Reshaping a minibinder against a ribbon-helix-helix protein

The starting design was a 92-residue minibinder that laid its first and third helices against a ribbon-helix-helix domain-containing protein from Bacillota.

Target sequence: MKKVVKVKAPKEVAEAYKMIKKKIDYPVLLQDKWAFEDFLQLKEKIDIMLTIESFSAPGYIKRDDSITVYVEEALLDQLKERAEELGVKRNTIMIQAIKNYCTYHGKEIGIKFDWSF

Starting design: HPGESEEERQRRLLREQTLSEMPKFIRFVKKARAEIAASDNDDQELRRRFKELEAAFEAAEKDPNAALEVARLASEMSSIWFVLVVYPRYLQ

In silico complex, binder last:
Amino acid sequence: MKKVVKVKAPKEVAEAYKMIKKKIDYPVLLQDKWAFEDFLQLKEKIDIMLTIESFSAPGYIKRDDSITVYVEEALLDQLKERAEELGVKRNTIMIQAIKNYCTYHGKEIGIKFDWSF
Amino acid sequence: HPGESEEERQRRLLREQTLSEMPKFIRFVKKARAEIAASDNDDQELRRRFKELEAAFEAAEKDPNAALEVARLASEMSSIWFVLVVYPRYLQ
Repeated sequence: MKKVVKVKAPKEVAEAYKMIKKKIDYPVLLQDKWAFEDFLQLKEKIDIMLTIESFSAPGYIKRDDSITVYVEEALLDQLKERAEELGVKRNTIMIQAIKNYCTYHGKEIGIKFDWSF
Repeated sequence: HPGESEEERQRRLLREQTLSEMPKFIRFVKKARAEIAASDNDDQELRRRFKELEAAFEAAEKDPNAALEVARLASEMSSIWFVLVVYPRYLQ
């Protein structure tokens, strides 16, 4: 069963995801699923995790916005398990996954996101 | 919607979103079918499963009361499309 989840996120990430969802000709409902599944299935320990720091790390970026996502409960459980393996909050990896999704699919719509972090 | 439970609200929102995006769902399925047909991946079981889901999707898209089923079917089809088309493309 799909659930509605609010992800507290940096405004820069929230605005990028809104832009991607508006411009890409895919159902919005599938994109939420894909962002998180991509994260779980790619070579997961590499560059993907280096850009979003934990709440307690130096250089922490304020999460001053929110992103609403529709995701299956089983996928949320997988994200929680991965977050525990990595020693971070589920919210943190959800932000990282969305940031990665925007980076990869921005190319499809001719946008290169110049992330400040 | 007075008297609506949170679960009822979530189902209603999902159904409304699916109906509003029906043309995008239809275009996605058509694109996925074409890309799977062009793929070199020879996983015949996944190809067979995609065809079964596609048939069910075509029936469900014609029924406004089946919008939640449309979303479910499209989600499963997208998982097959990822395995057969998208992930191999990333690994090149």

Binder helix 1 ran from the target's N-terminal strand, at K2 and V4, past V28 and L29 to the loop containing D25, Y26 and P27. Along it, binder E21 hydrogen-bonded to the target backbone, F25 lay against target P27, L29 and L30, and F28 met target Y26, L30 and W34. Helix 3 covered target L30, K33, W34 and D38 and reached L42 and H105. All structures described here were computational predictions, and all outcomes came from scoring their interfaces, with nothing measured.

The first step, A71S in helix 3, was predicted to stabilize the complex and became the current lead. The alanine had made no consistent contact, and the serine only grazed target K2 and L29, while binder Y90 lost its packing against target L42. These contacts did not explain the gain.

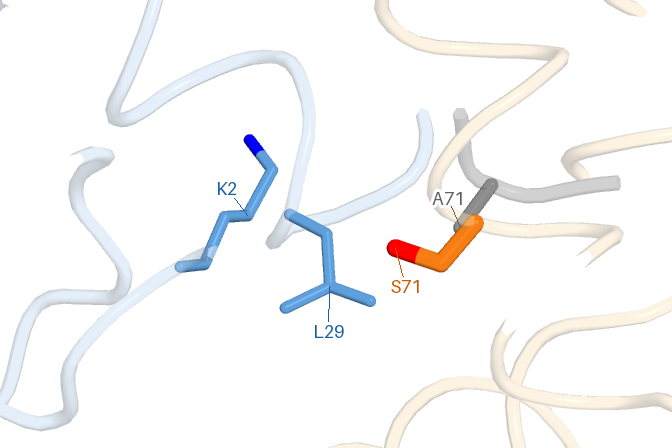
A71S beside target K2 and L29, with the old side chain in gray, the new one in orange and target residues in blue. Throughout, dashed lines are the polar contacts of just the one model drawn; the text goes by what most predictions agree on, which may be fewer bonds.

With K24H in helix 1, the modelled interface deteriorated, and the lysine stayed. It had rested against target Y26 and P27. Histidine kept both and added target D25, so the cause was not an obvious loss of contact. A mostly neutral ring may have suited the neighborhood of that aspartate less well than a flexible, positive side chain.

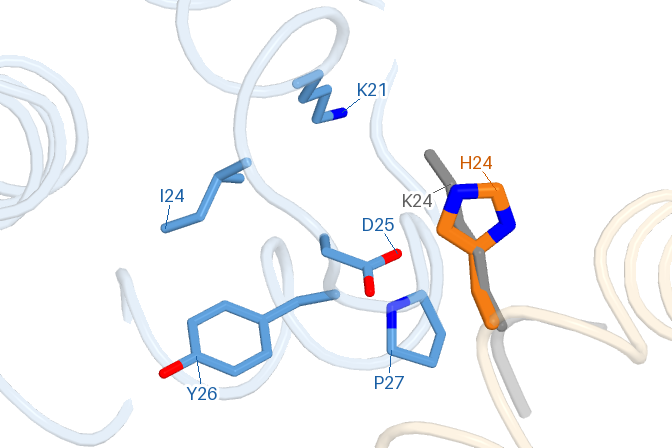
K24H with target K21, I24, D25, Y26 and P27.

F28E was predicted to destabilize the complex severely and was dropped. The phenylalanine had sat against the hydrophobic surface of target Y26, L30 and W34. The variant could not be placed reliably, but a carboxylate there would probably have had to shed water with no positive partner to compensate.

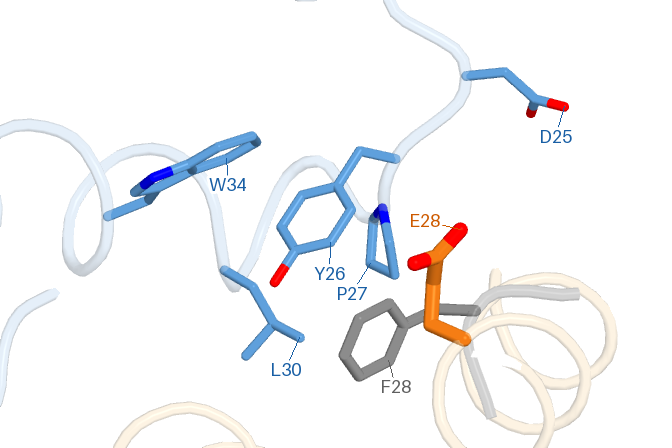
F28E near target Y26, L30 and W34.

The next step, E21R/F28Y/S75T, was predicted to diminish binding greatly and was discarded. In the current lead, binder E21 accepted hydrogen bonds from the backbone of target V28 and L29, F28 covered the hydrophobic patch, and S75 made only glancing contacts. Arginine's side chain cannot accept those bonds, which offered one explanation. With three substitutions and no trustworthy placement of the variant, however, none could be singled out.

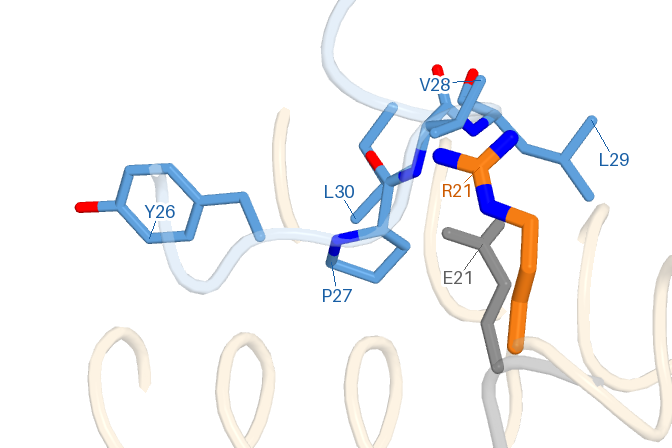
E21R near target P27, V28 and L29, with the variant laid onto the earlier design's pose.

Under F25H/K31Q/A74G, the modelled interface deteriorated, leaving the current lead in place. Binder H25 kept the phenylalanine's contacts with target P27 and L29 but lost L30. Binder Q31 gave up the lysine's hydrogen bond to target Y26, and G74, like the alanine, only brushed target L30. Thinner hydrophobic cover, the missing bond or glycine's low helix propensity could each have contributed.

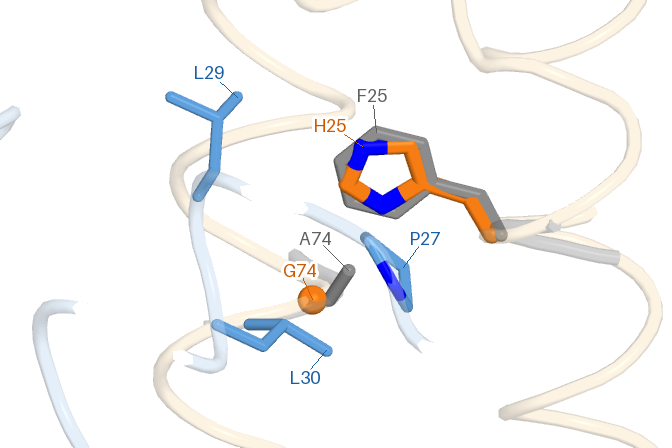
F25H and A74G around target P27, L29 and L30.

L91F, in the loop after helix 3, was predicted to boost binding and joined A71S in the current lead. Leucine had scarcely reached target K43, whereas phenylalanine settled against target L42, N100 and Y104, probably giving this end of the binder a firmer hold. The binder also shifted: its K31 formed a salt bridge with target E108, and the start of helix 1 traded packing against target K2 and V4 for contacts with M1 and the K2 backbone.

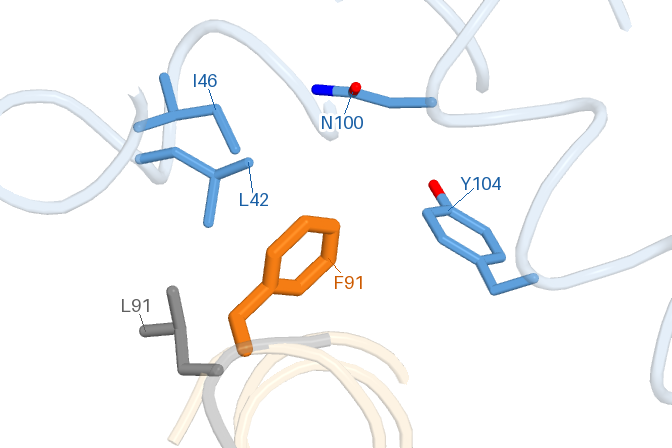
L91F with target L42, I46, N100 and Y104, the old binder laid onto the new pose.

Y87E, late in helix 3, was predicted to destabilize the complex and was not kept. Tyrosine had leaned on target L42 and K45, while glutamate only skimmed Q41. The binder moved, breaking the bridge from its K31 to target E108. A broad ring seemed to suit this partly nonpolar surface better than a shorter, charged group.

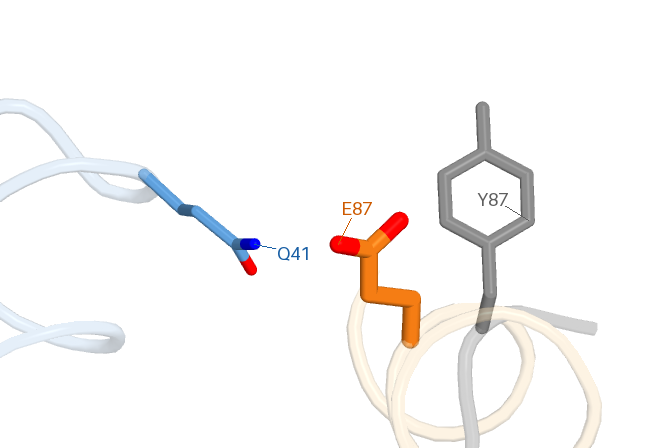
Y87E beside target Q41, the old binder laid onto the new pose.

F82M left the modelled interface about as good as before, so the current lead stood. In that lead, binder F82 touched target D38, Q41, L42 and Y104. Methionine lay against target W34 instead, in a shifted pose that returned binder Q10 to target V4. One set of contacts apparently made up for the other.

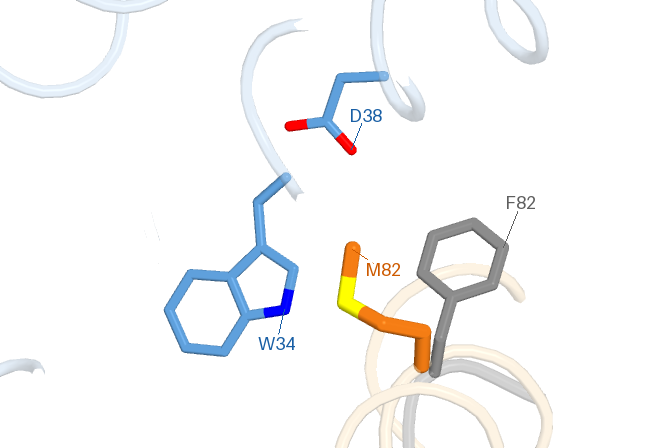
F82M with target W34 and D38, the old binder laid onto the new pose.

F28W/F82M/Y90R was predicted to stabilize the complex, and all three were carried forward with A71S and L91F. As the pose shifted, binder W28 spanned target Y26, L30 and W34, where phenylalanine had by then reached only Y26 and W34. Binder M82 again met target W34, and R90 kept the tyrosine's contact with target Y104 while adding a salt bridge to D38. Since F82M alone had been neutral, the larger ring and the new charge pair were the likelier contributors, though their effects could not be separated.

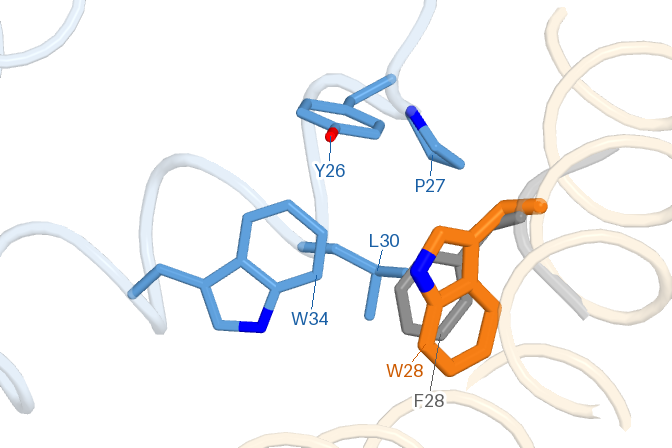
F28W with target Y26, P27, L30 and W34, the old binder laid onto the new pose.

K31V made no appreciable difference to predicted binding and was not adopted. Lysine had both packed against and hydrogen-bonded to target Y26, and valine made no lasting contact. A hydrogen bond at the rim of an interface competes with water, which may be why this one was dispensable.

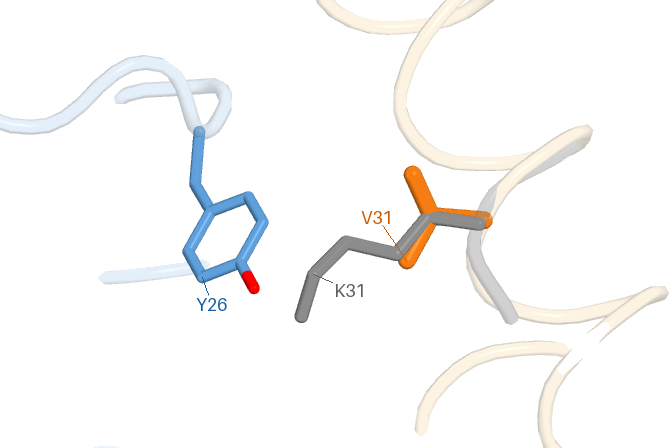
K31V beside target Y26.

With Q17W/F25M/S71V, the modelled interface deteriorated sharply, and the set was rejected. Binder W17 added target V28 to the glutamine's contacts with L29 and Y70, but M25 held only target P27, losing L29 and L30. Binder V71 remained as peripheral as the serine, and R11, L13 and L14 lost contacts at the target's N-terminus. Uncovering the two leucines or loosening helix 1 could have outweighed the added packing.

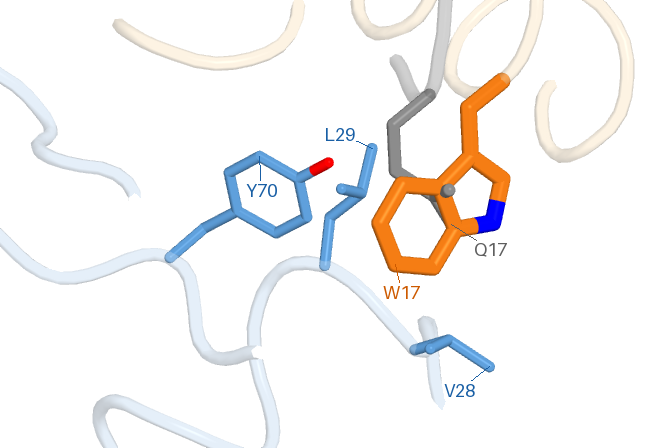
Q17W with target V28, L29 and Y70.

S78E, in helix 3, was predicted to diminish binding, and serine was retained. The serine had nestled against target W34 and hydrogen-bonded to it. Glutamate instead bonded to target Y26 and lay along L30 and K33, while binder W28 lost its own contact with target W34. The longer, charged side chain probably disturbed the packing around that tryptophan.

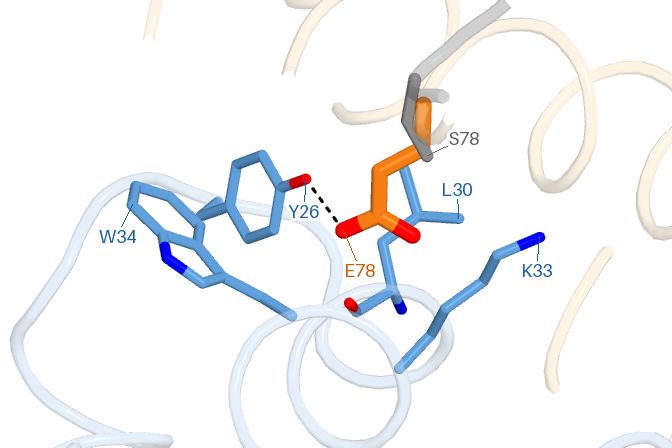
S78E among target Y26, L30, K33 and W34.

S75W was predicted to destabilize the complex markedly and was set aside. Serine had hydrogen-bonded to target K2 and touched K33. Tryptophan reached target K2, K33, V71, E72 and L75 and bonded to E72, although the K2 bond disappeared and binder R11 left target M1. The contacts alone did not explain so large a loss; the bulky ring may have fitted only with strain.

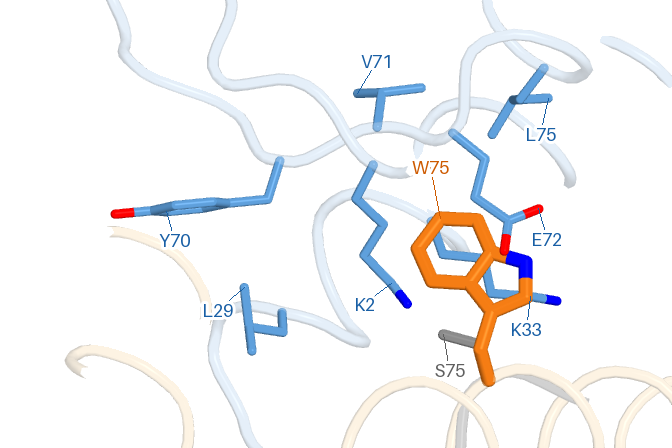
S75W with target K2, K33, V71, E72 and L75.

After L14M in helix 1, the modelled interface deteriorated, so leucine remained. Both side chains lay against target K2 and L29, but the variant lost the contact of binder R11 with target M1 and the bond from binder S75 to target K2. Branched leucine may have held this corner more steadily than flexible methionine.

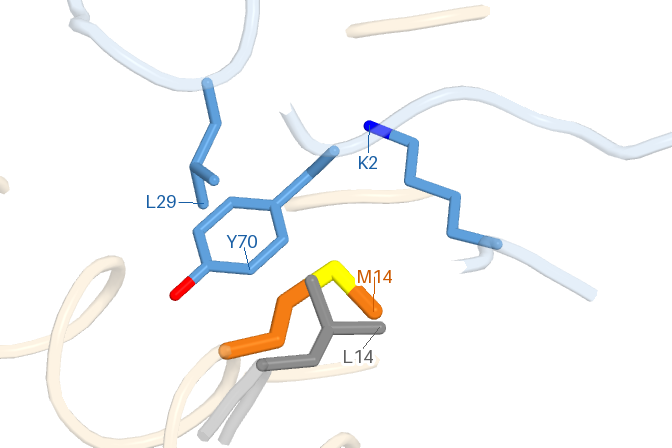
L14M with target K2, L29 and Y70.

E21L/R27A/S71D was predicted to diminish binding substantially and went no further. Binder L21 touched target V28 and L29 but could not make the glutamate's hydrogen bonds to their backbone, and A27 lost the arginine's salt bridge to target D25. Binder D71 turned a faint contact with target K2 into a salt bridge. The polar contacts lost from helix 1 plausibly mattered more, though no substitution was isolated.

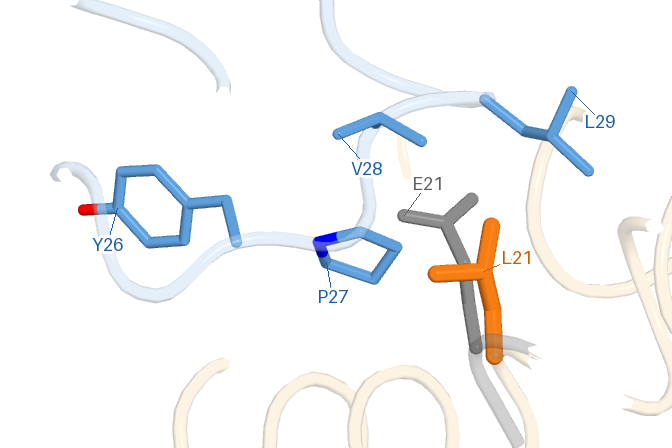
E21L with target Y26, P27, V28 and L29.

R90K was predicted to leave the complex about equally stable, and the current lead kept its arginine. Lysine reproduced both the salt bridge to target D38 and the packing against Y104, suggesting that either long, positive side chain could serve.

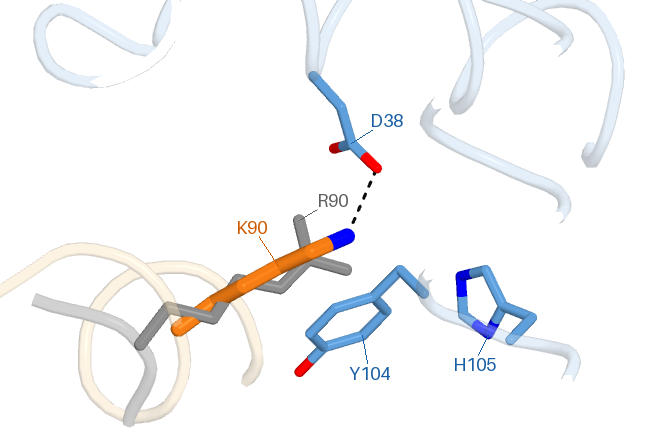
R90K with target D38, Y104 and H105.

The step R11L/S78E/R90Q made the modelled interface deteriorate badly and was not carried forward. Binder L11 lost the arginine's contact with target M1, E78 again exchanged target W34 for Y26, L30 and K33, and Q90 kept only a faint contact with target D38 in place of the salt bridge. The loss exceeded that from S78E alone, suggesting a further cost from removing one or both arginines.

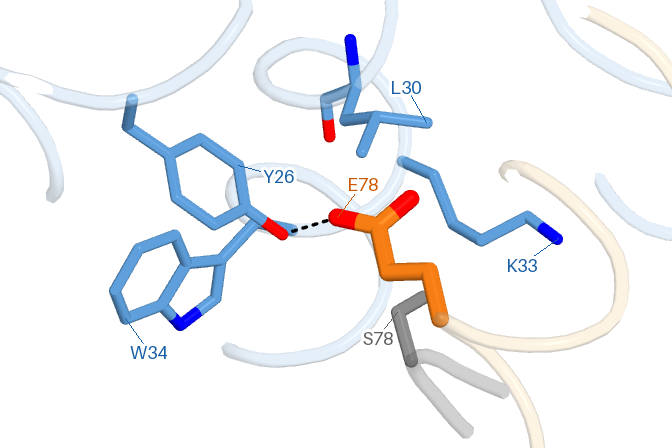
S78E, from the combined variant, with target Y26, L30, K33 and W34.

L14Q was predicted to diminish binding, and the current lead was unchanged. Glutamine stayed against target K2, bonded to its backbone and reached Y70, but it lost the leucine's contact with target L29. Binder L13 and Q17 also came off target V4 and Y70, respectively. Taken with L14M, this suggested that leucine's shape mattered as well as its hydrophobicity.

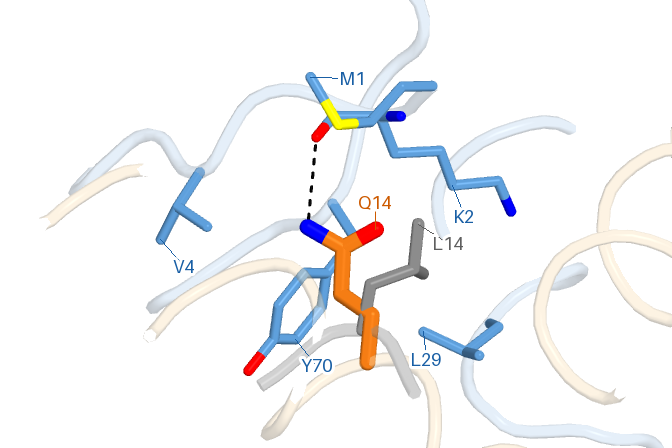
L14Q with target K2, V4, L29 and Y70.

Q17Y/E21L/S79M was predicted to destabilize the complex greatly and was discarded. The original residues had engaged target P27 through L29, Y70 and K33. In the variant the binder moved to a different surface, with Y17 against target E53, S54 and A57, L21 against target L50, and M79 against target N100. Losing the hydrogen bonds of binder E21 and S79 may have released the original pose, although the bulkier Y17 could also have contributed.

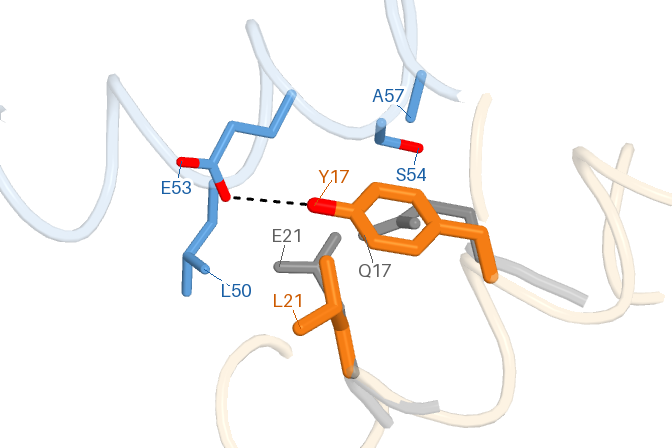
Q17Y and E21L with target L50, E53, S54 and A57, the old binder laid onto the new pose.

The best design overall carried F28W/A71S/F82M/Y90R/L91F. Its interface was modelled with confidence, and it was predicted to bind far better than the starting design.

Final design: HPGESEEERQRRLLREQTLSEMPKFIRWVKKARAEIAASDNDDQELRRRFKELEAAFEAAEKDPNAALEVSRLASEMSSIWMVLVVYPRRFQ

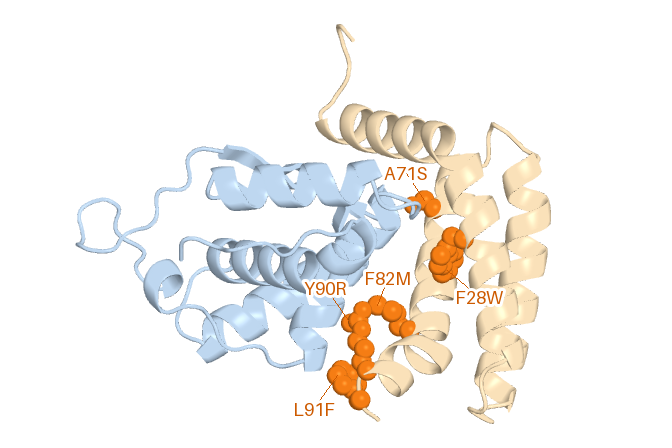
The whole final complex, with the target in pale blue, the binder in pale orange and the side chains that differ from the start as orange spheres.

The predictions favored a binder that covered target Y26, P27, L29, L30 and W34 with large nonpolar rings: phenylalanine at binder position 25 and tryptophan or phenylalanine at 28, supported by W81 and by methionine or phenylalanine at 82. They favored leucine at binder position 14, against target K2 and L29, and glutamate at 21, bonding to the backbone of target V28 and L29. Every variant lacking binder E21 or F25 fared worse, though always with other substitutions present.

Along the binder's third helix and the loop beyond it, the predictions favored small serines at 71, 75 and 78, tyrosine at 87, arginine or lysine at 90 opposite target D38, and phenylalanine at 91 against target L42. Binder position 31 tolerated valine. The changes to avoid were glutamate at 28, 78 or 87, histidine at 24, methionine or glutamine at 14, and a bulky ring at 75, where touching more of the target still gave a much poorer modelled interface.